# Editing a nanobody against enterobactin synthetase component F

The target, from enterobactin synthetase component F of Enterobacteriaceae: MALAYALRERGVQPGDSVAVALPRSVFLTLALHGIVEAGAAWLPLDTGYPDDRLRMMLEDAQPKLLITTQAQLARFHDIPGMEYLCYSQPLTGQ

The starting nanobody: DVQLVESGGGLVQPGGSLRLSCAASGRTFSEYIMGWFRQAPGKAREFVVAIFPDGTTEDAVSLEGRFTISRDNAKNTVYLQINSLRPEDTAVYYCASSLILVRYRGKPTLLVEYWGQGTLVTVSS

Structure prediction before any mutation:
């Protein structure tokens, strides 16, 4: 519930896509549920993929927002115009 | 439950420097993004700078690098060094903690969970 609200405050609307670059964890599951509750489509980014592949996926899909962690942020930080929600670290909420 | 207490505010001359401190209570300090906001009289509270647990920082572009944040995880303390102070920097400065940093329309900010009480910085000639 709270994530879906935060997504809508940031301009995510039904029909938009939201990319997710989170490790396999309960937080990945919670992020996916929040995206669905906002009415958006989700684009999973496997953080094990090479940077070039992840950038191509983002370029192709042009998601409205990227949900990621501090550990992954540097891989995406320099993408022009990229909007994101960044959790403080991979173990947040553990 | 986290409590944040700022200190170090006061009166300074234009061009001077000031160092603010924020003492945090709670065992989860090392997991939090810490940051500073400020609120000038009659204006909305605005984001100044944030620091992640690993020391990575994000700052408001309009502040031209005059604001430097640091953290000491062993002491549960975050600091704000303010250099080249201008009268426009007069504001109440708030320490903040969050688990989430957002970038929206190119501007970073925090989804703040805990606020400090604030410390007043006055820059006058």
């Amino acid at each position: 519930m709270a994530l879906a609200y935060a997504l809508r405050e940031r301009g995510v609307q039904p029909g938009d896509s939201v990319a997710v670059a989170l490790p396999r964890s309960v937080f990945l599951t919670l992020a996916l549920h929040g995206i669905v509750e906002a009415g958006a489509a989700w684009l999973p980014l496997d953080t094990g993929y090479p940077d070039d592949r992840l950038r191509m996926m983002l370029e192709d899909a042009q998601p409205k927002l990227l949900i990621t962690t501090q550990a992954q942020l540097a891989r995406f930080h320099d993408i022009p115009g990229m909007e994101y929600l960044c959790y403080s670290q991979p173990l947040t909420g553990q | 439950d986290v409590q944040l207490v700022e200190s170090g505010g006061g009166l300074v001359q234009p061009g001077g420097s000031l160092r603010l401190s924020c003492a945090a209570s709670g065992r989860t300090f090392s997991e939090y993004i810490m940051g500073w906001f400020r609120q000038a009289p009659g204006k909305a509270r605005e984001f100044v700078v944030a620091i992640f647990p690993d020391g990575t920082t994000e700052d408001a572009v309009s502040l031209e690098g005059r604001f430097t944040i640091s953290r000491d995880n062993a002491k549960n303390t975050v600091y704000l060094q303010i250099n080249s102070l201008r009268p426009e920097d007069t504001a109440v400065y708030y320490c903040a903690s969050s688990l989430i940093l957002v970038r929206y329309r190119g501007k970073p900010t925090l989804l703040v969970e805990y606020w400090g009480q604030g410390t007043l910085v006055t820059v006058s000639s």

The site centres on a target strand, Glu83 to Tyr87, with helices nearby and Ser88 in the following loop. The nanobody's CDR3 loop pairs with this stretch through backbone hydrogen bonds, while CDR1 and CDR2 gather around target Gln70, Ser88 and Gln89.

No experiment stands behind the structures or binding outcomes here; all are predictions. Numbering is sequential along each chain and follows no antibody scheme. Each trial edits the baseline, meaning the best design so far.

## Trial 1: I33R and D54V

Problem: Ile33 in CDR1 rests against target Ser88, and Asp54 in CDR2 hydrogen-bonds to target Gln70. What happens when they become arginine and valine?

Solution: Predicted binding is much weaker, and the baseline stays. No reliable pose emerges. A bulky charge at 33 or the missing hydrogen-bonding group at 54 could be responsible.

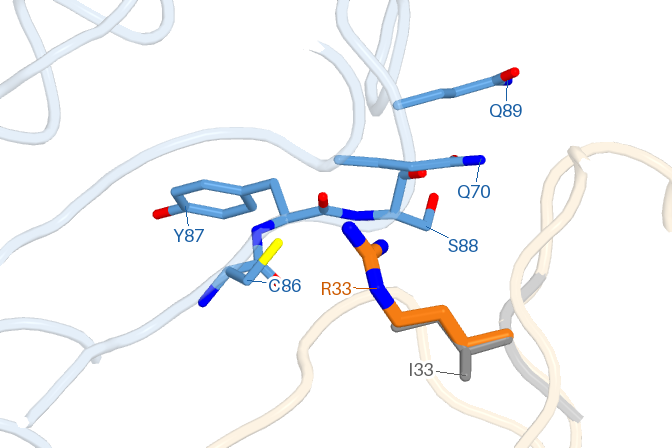
I33R, laid onto the earlier pose, with the old side chain gray, the new one orange and target residues, including Gln70 and Ser88, blue. Only one of the repeated predictions is pictured each time, with dashes for its possible hydrogen bonds; only those that persist from model to model count as bonds in the text.

## Trial 2: I100F and R103V

Problem: In CDR3, Ile100 touches target Leu85 and Tyr87. Arg103 lies against target Tyr84, bonding to it through both backbone and side chain. How do phenylalanine and valine compare?

Solution: The pair brings a large predicted gain and enters the baseline. Phe100 keeps the old contacts and reaches target Leu3 and Phe27, suggesting that its ring fills a hydrophobic patch more fully. Val103 retains the backbone bond and packing, although neighbouring Arg105 loses its bond to target Glu83. Neither edit can take sole credit.

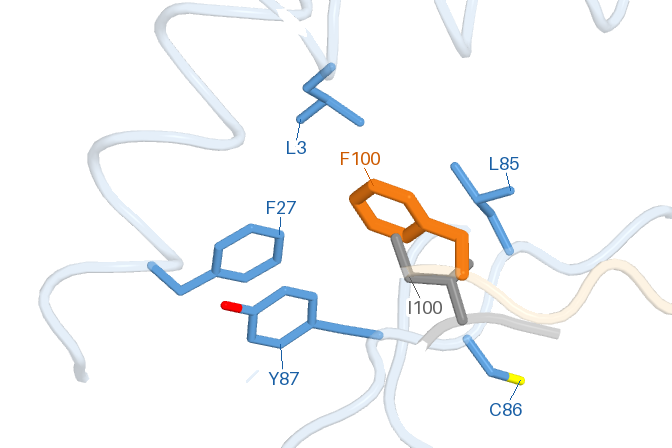
I100F among target Leu3, Phe27, Leu85 and Tyr87.

## Trial 3: L99K and V103R

Problem: Leu99 in CDR3 pairs its backbone with target Ser88, and Val103 pairs with and leans on target Tyr84. What do positive charges do here?

Solution: They are computed to be unfavorable and are dropped. The backbone bonds survive, but Phe100 loses target Leu3 and Thr56 loses a hydrogen bond to target Gln70. The long charged side chains may disturb how the loops sit.

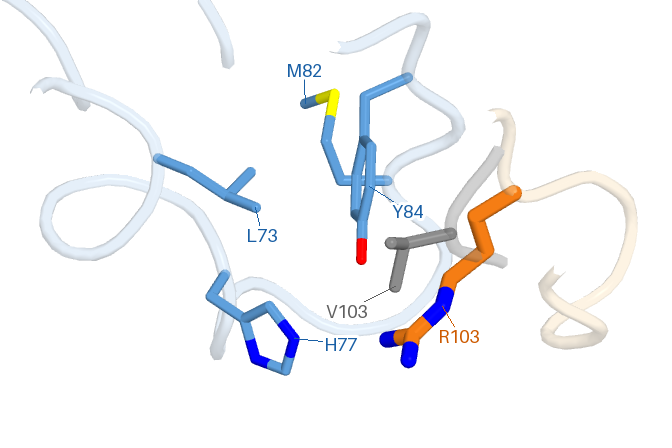
V103R near target Leu73, Met82 and Tyr84.

## Trial 4: E58K and Y104R

Problem: Glu58 in CDR2 hydrogen-bonds to target Gln70, while Tyr104 in CDR3 lies against target Glu83. What follows from making both basic?

Solution: Predicted binding is stronger, and both edits carry forward. The new side chains only graze those partners, but Phe52, Thr56 and Phe100 gain contact with target Cys86, Gln70 and Ala6, respectively. Added positive charge may complement acidic target residues such as Glu83, though no salt bridge appears.

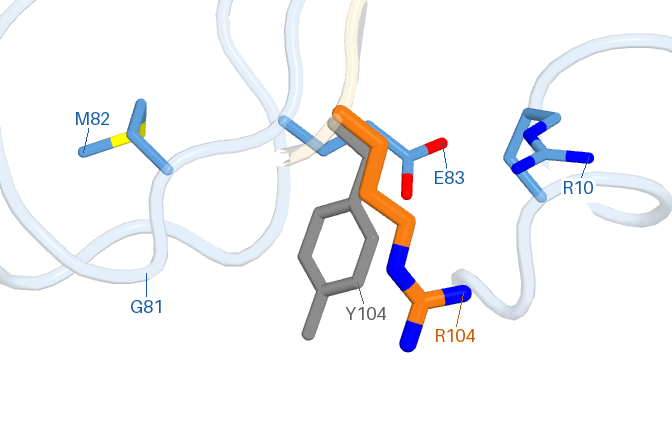
Y104R beside target Arg10, Met82 and Glu83.

## Trial 5: V102N and V103Y

Problem: Val102 in CDR3 sits against target Arg10 and Glu83, and Val103 against target Tyr84. How do an amide and an aromatic ring fare in their places?

Solution: The result is a predicted loss, so the valines stay. Asn102 hydrogen-bonds to target Arg10 and Tyr103 reaches target Leu73, but Leu101 loses its packing against target Cys86. One possible cost is the removal of beta-branched residues, which favor an extended strand.

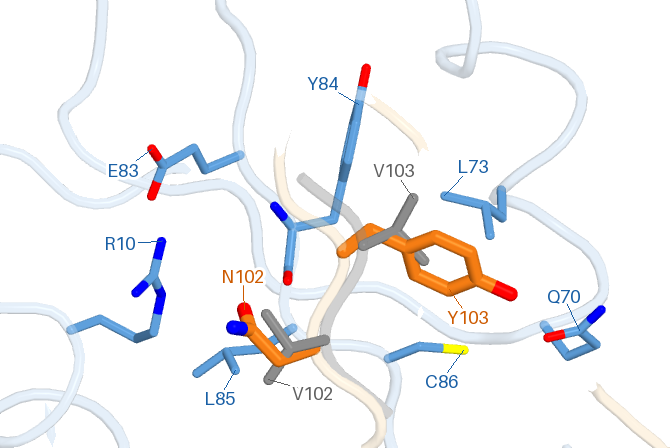
V102N and V103Y with target Arg10, Leu73, Tyr84 and Leu85.

## Trial 6: Y32S and V102I

Problem: Tyr32 in CDR1 has no consistent partner, and Val102 touches target Arg10 and Glu83. What comes of shrinking the first and enlarging the second?

Solution: The change is predicted to be neutral and is not kept. Ser32 just brushes target Ser88. Ile102 makes the same contacts as valine, as might be expected of another beta-branched hydrophobic residue.

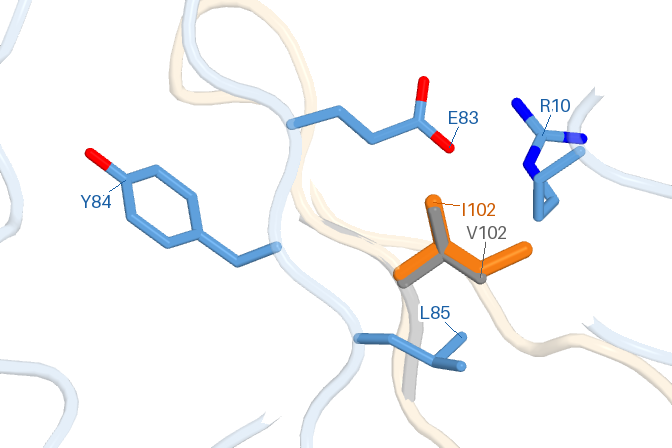
V102I next to target Arg10 and Glu83.

## Trial 7: V102I and K107R

Problem: Val102, against target Arg10 and Glu83, again becomes isoleucine. What if Lys107, a CDR3 residue without lasting target contact, also becomes arginine?

Solution: Predicted binding is about the same, leaving the baseline in place. Ile102 keeps valine's partners, Arg107 stays unengaged, and Phe100 slips off target Ala6. Isoleucine thus appears tolerated at 102 with either companion edit.

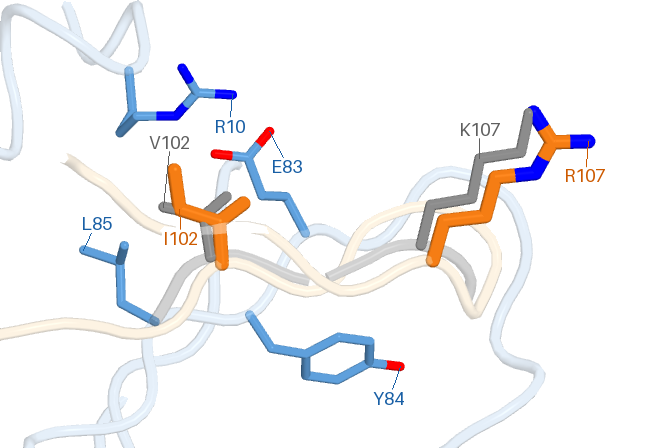
V102I and K107R, with target Arg10, Glu83 and Leu85.

## Trial 8: F52Y and L111A

Problem: Phe52 in CDR2 nestles against target Gln70, Cys86 and Ser88. Leu111 in CDR3 meets Ala6 and Glu9 on a target helix. What is the effect of adding a hydroxyl to one and trimming the other?

Solution: This is computed to be strongly unfavorable and is discarded. Neither Tyr52 nor Leu101 now packs against target Cys86, while Ala111 touches target Ala6 and Arg10. The hydroxyl may upset a close fit, and alanine probably covers less of the helix.

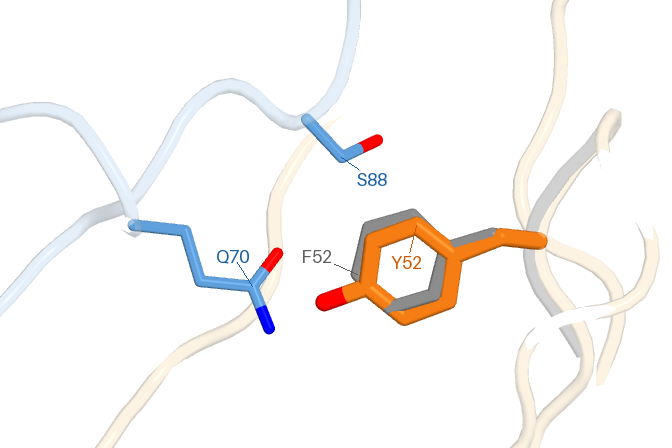
F52Y by target Gln70 and Ser88, with the old binder laid onto the new pose.

## Trial 9: L101P and V102K

Problem: Leu101 in CDR3 meets target Cys86 through backbone pairing and packing, and Val102 contacts target Arg10 and Glu83. How does the loop respond to proline and lysine?

Solution: A large predicted loss rules the pair out, and the nanobody cannot be placed with confidence. Proline lacks the backbone NH used in strand pairing, a plausible cause. Lysine might also be repelled by target Arg10.

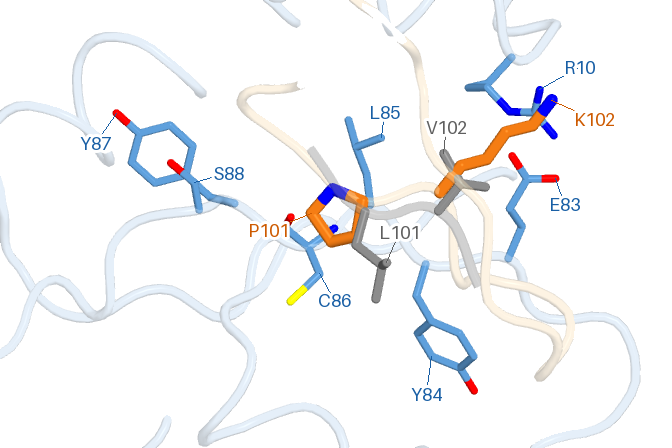
L101P and V102K, laid onto the earlier pose, near target Arg10, Glu83 and Cys86.

## Trial 10: L99S and L101D

Problem: Leu99 and Leu101 pair with the backbone of target Ser88 and Cys86, respectively. What do small polar side chains change?

Solution: They are predicted to be highly deleterious, and the leucines remain. Backbone pairing persists and Ser99 adds a hydrogen bond to target Gln89, but the pose shifts and Phe52 leaves target Gln70 and Cys86. Asp101 lacks leucine's packing, and its charge may be costly to shield from water.

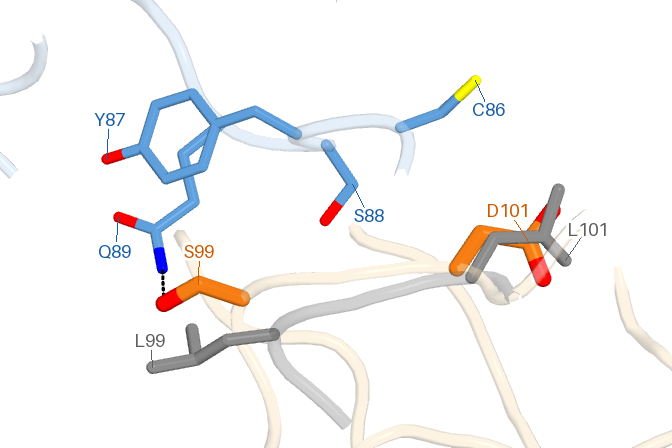
L99S and L101D along target Cys86 to Gln89.

## Trial 11: F52N and V103K

Problem: Phe52 covers target Gln70, Cys86 and Ser88, while Val103 adjoins target Tyr84. Where do asparagine and lysine take the design?

Solution: Predicted binding is far weaker, so the baseline holds. Without a trustworthy pose, contacts cannot explain this. Replacing hydrophobic packing in CDR2 and CDR3 at once is a likely cost.

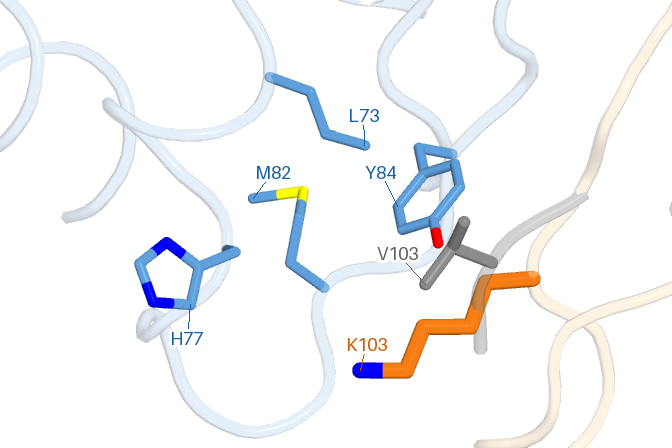
V103K with target Leu73, His77, Met82 and Tyr84.

## Trial 12: E31M and L101E

Problem: Glu31 in CDR1 has a backbone hydrogen bond with target Ser88, and Leu101 lies on target Cys86. What if the first loses its charge and the second gains one?

Solution: The predicted loss is large, and neither edit is kept. The nanobody shifts, with Met31 meeting target Phe27 and Phe52 leaving target Gln70 and Cys86. Like aspartate, Glu101 retains only backbone pairing, which suggests that acids suit this position poorly.

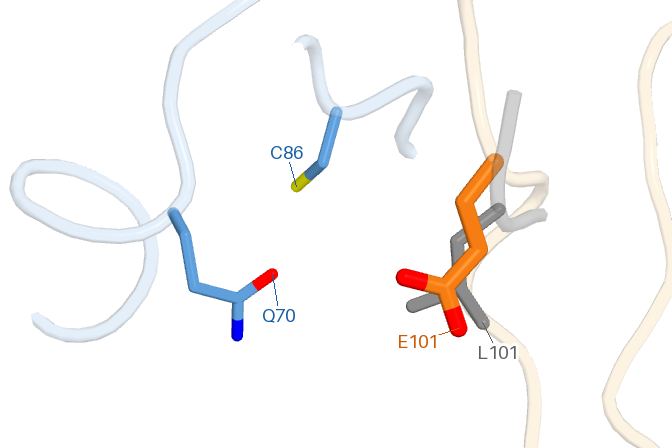
L101E near target Gln70 and Cys86.

## Trial 13: F52N and L99H

Problem: Phe52 contacts target Gln70, Cys86 and Ser88, and Leu99 pairs with that serine. How does asparagine at 52 fare alongside histidine at 99?

Solution: The combination is predicted to be deleterious and is set aside. Asn52 hydrogen-bonds to target Gln70, and His99 adds contact with target Tyr87. These apparently fail to repay the lost packing of both Phe52 and Leu101 against target Cys86.

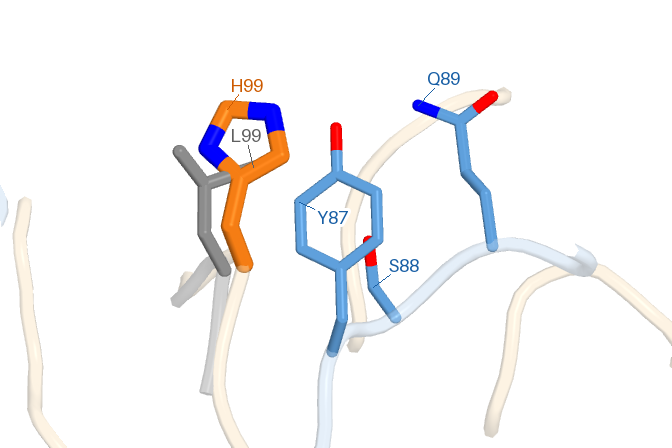
L99H beside target Tyr87, Ser88 and Gln89.

## Trial 14: V103I and R105N

Problem: Val103 rests on target Tyr84, while Arg105 in CDR3 only skims target Met82. What difference do isoleucine and asparagine make?

Solution: Computed binding is essentially unchanged, and the baseline stands. Ile103 additionally reaches target Leu73, perhaps offset by Leu101 losing its packing with target Cys86. Asn105 remains peripheral.

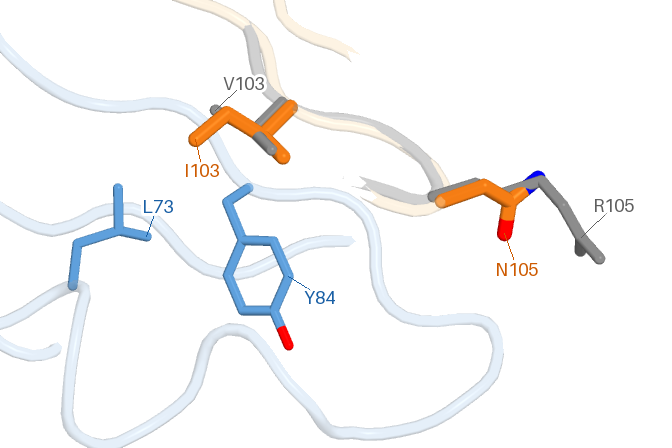
V103I and R105N with target Leu73 and Tyr84.

## Trial 15: F100R and L101V

Problem: Phe100 sits among target Leu3, Ala6, Phe27, Leu85 and Tyr87, with Leu101 against target Cys86. What happens with arginine and valine there?

Solution: The pair is computed to be very unfavorable and is dropped. No dependable pose results. Arginine would bring charge into a largely hydrophobic patch, and valine may lack leucine's reach.

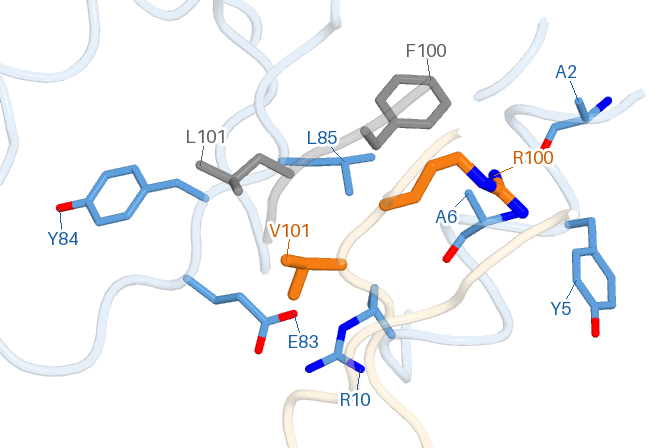
F100R and L101V, laid onto the earlier pose, near target Ala6, Arg10 and Leu85.

## Trial 16: S98R and L111M

Problem: Ser98 in CDR3 makes glancing contact with target Ser88, and Leu111 leans on target Ala6 and Glu9. How do longer side chains perform?

Solution: Predicted binding is much weaker, and the baseline is retained. The pose is uncertain, so contacts offer no explanation. Arginine may crowd the space beside the paired strand, but methionine could also contribute.

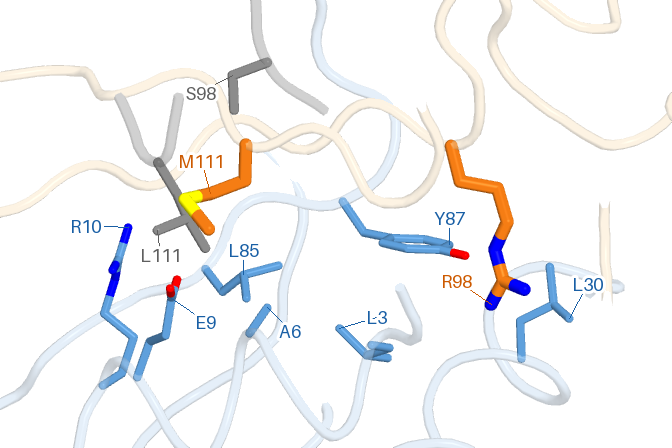
S98R and L111M with target Leu3, Ala6, Glu9 and Tyr87.

## Trial 17: F52T and T56D

Problem: In CDR2, Phe52 and Thr56 both touch target Gln70, and the ring also meets target Cys86 and Ser88. What do threonine and aspartate bring?

Solution: They bring a large predicted loss and are not adopted. No convincing pose is found. Threonine probably cannot cover the surface that phenylalanine does, though the new charge at 56 may matter too.

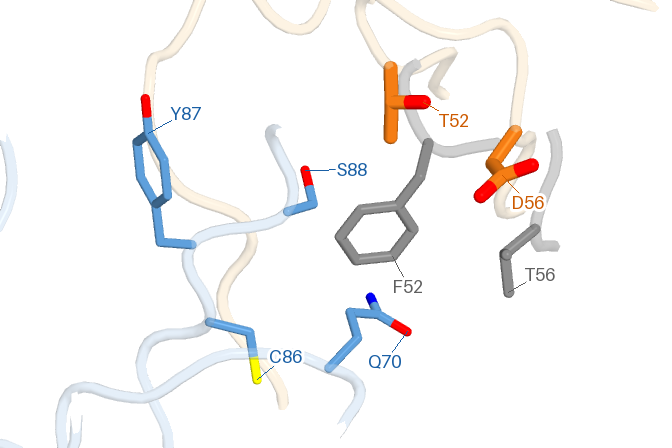
F52T and T56D near target Gln70, Cys86 and Ser88.

## The resulting design

The best design is the baseline set in trial 4. It carries E58K, I100F, R103V and Y104R, and its predicted binding is far stronger than that of the starting nanobody.

Its sequence: DVQLVESGGGLVQPGGSLRLSCAASGRTFSEYIMGWFRQAPGKAREFVVAIFPDGTTKDAVSLEGRFTISRDNAKNTVYLQINSLRPEDTAVYYCASSLFLVVRRGKPTLLVEYWGQGTLVTVSS

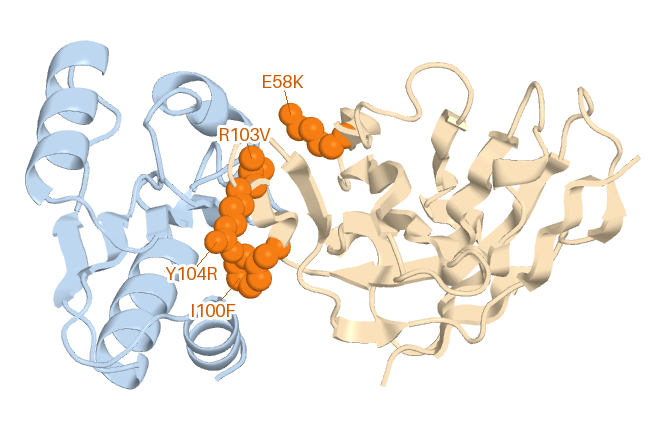
The final complex, with the target pale blue, the binder pale orange and the side chains changed by E58K, I100F, R103V and Y104R as orange spheres.

## What this target wants from a binder

The predictions favor an extended CDR3 whose residues 99, 101 and 103 pair with the backbone of target Ser88, Cys86 and Tyr84, supported by hydrophobic side chains. Because edits come in pairs, preferences at single positions are inferences.

On the binder, the favored pattern is phenylalanine at 100, reaching from the target strand to its helices, with leucine at 99 and 101. Valine or isoleucine suits 102 and 103. Phe52 joins Leu101 against target Cys86, and Leu111 covers target Ala6 and Glu9. Glu31, Ile33 and Pro53 surround target Ser88, while Thr56 meets target Gln70. Positive charge is favored at the rim, at 58 and 104 together.

The predictions argue against charged residues from 98 to 103, proline in the paired strand, and trading Phe52 for tyrosine or a small polar residue. In these designs, extra hydrogen bonds do not make up for lost hydrophobic packing.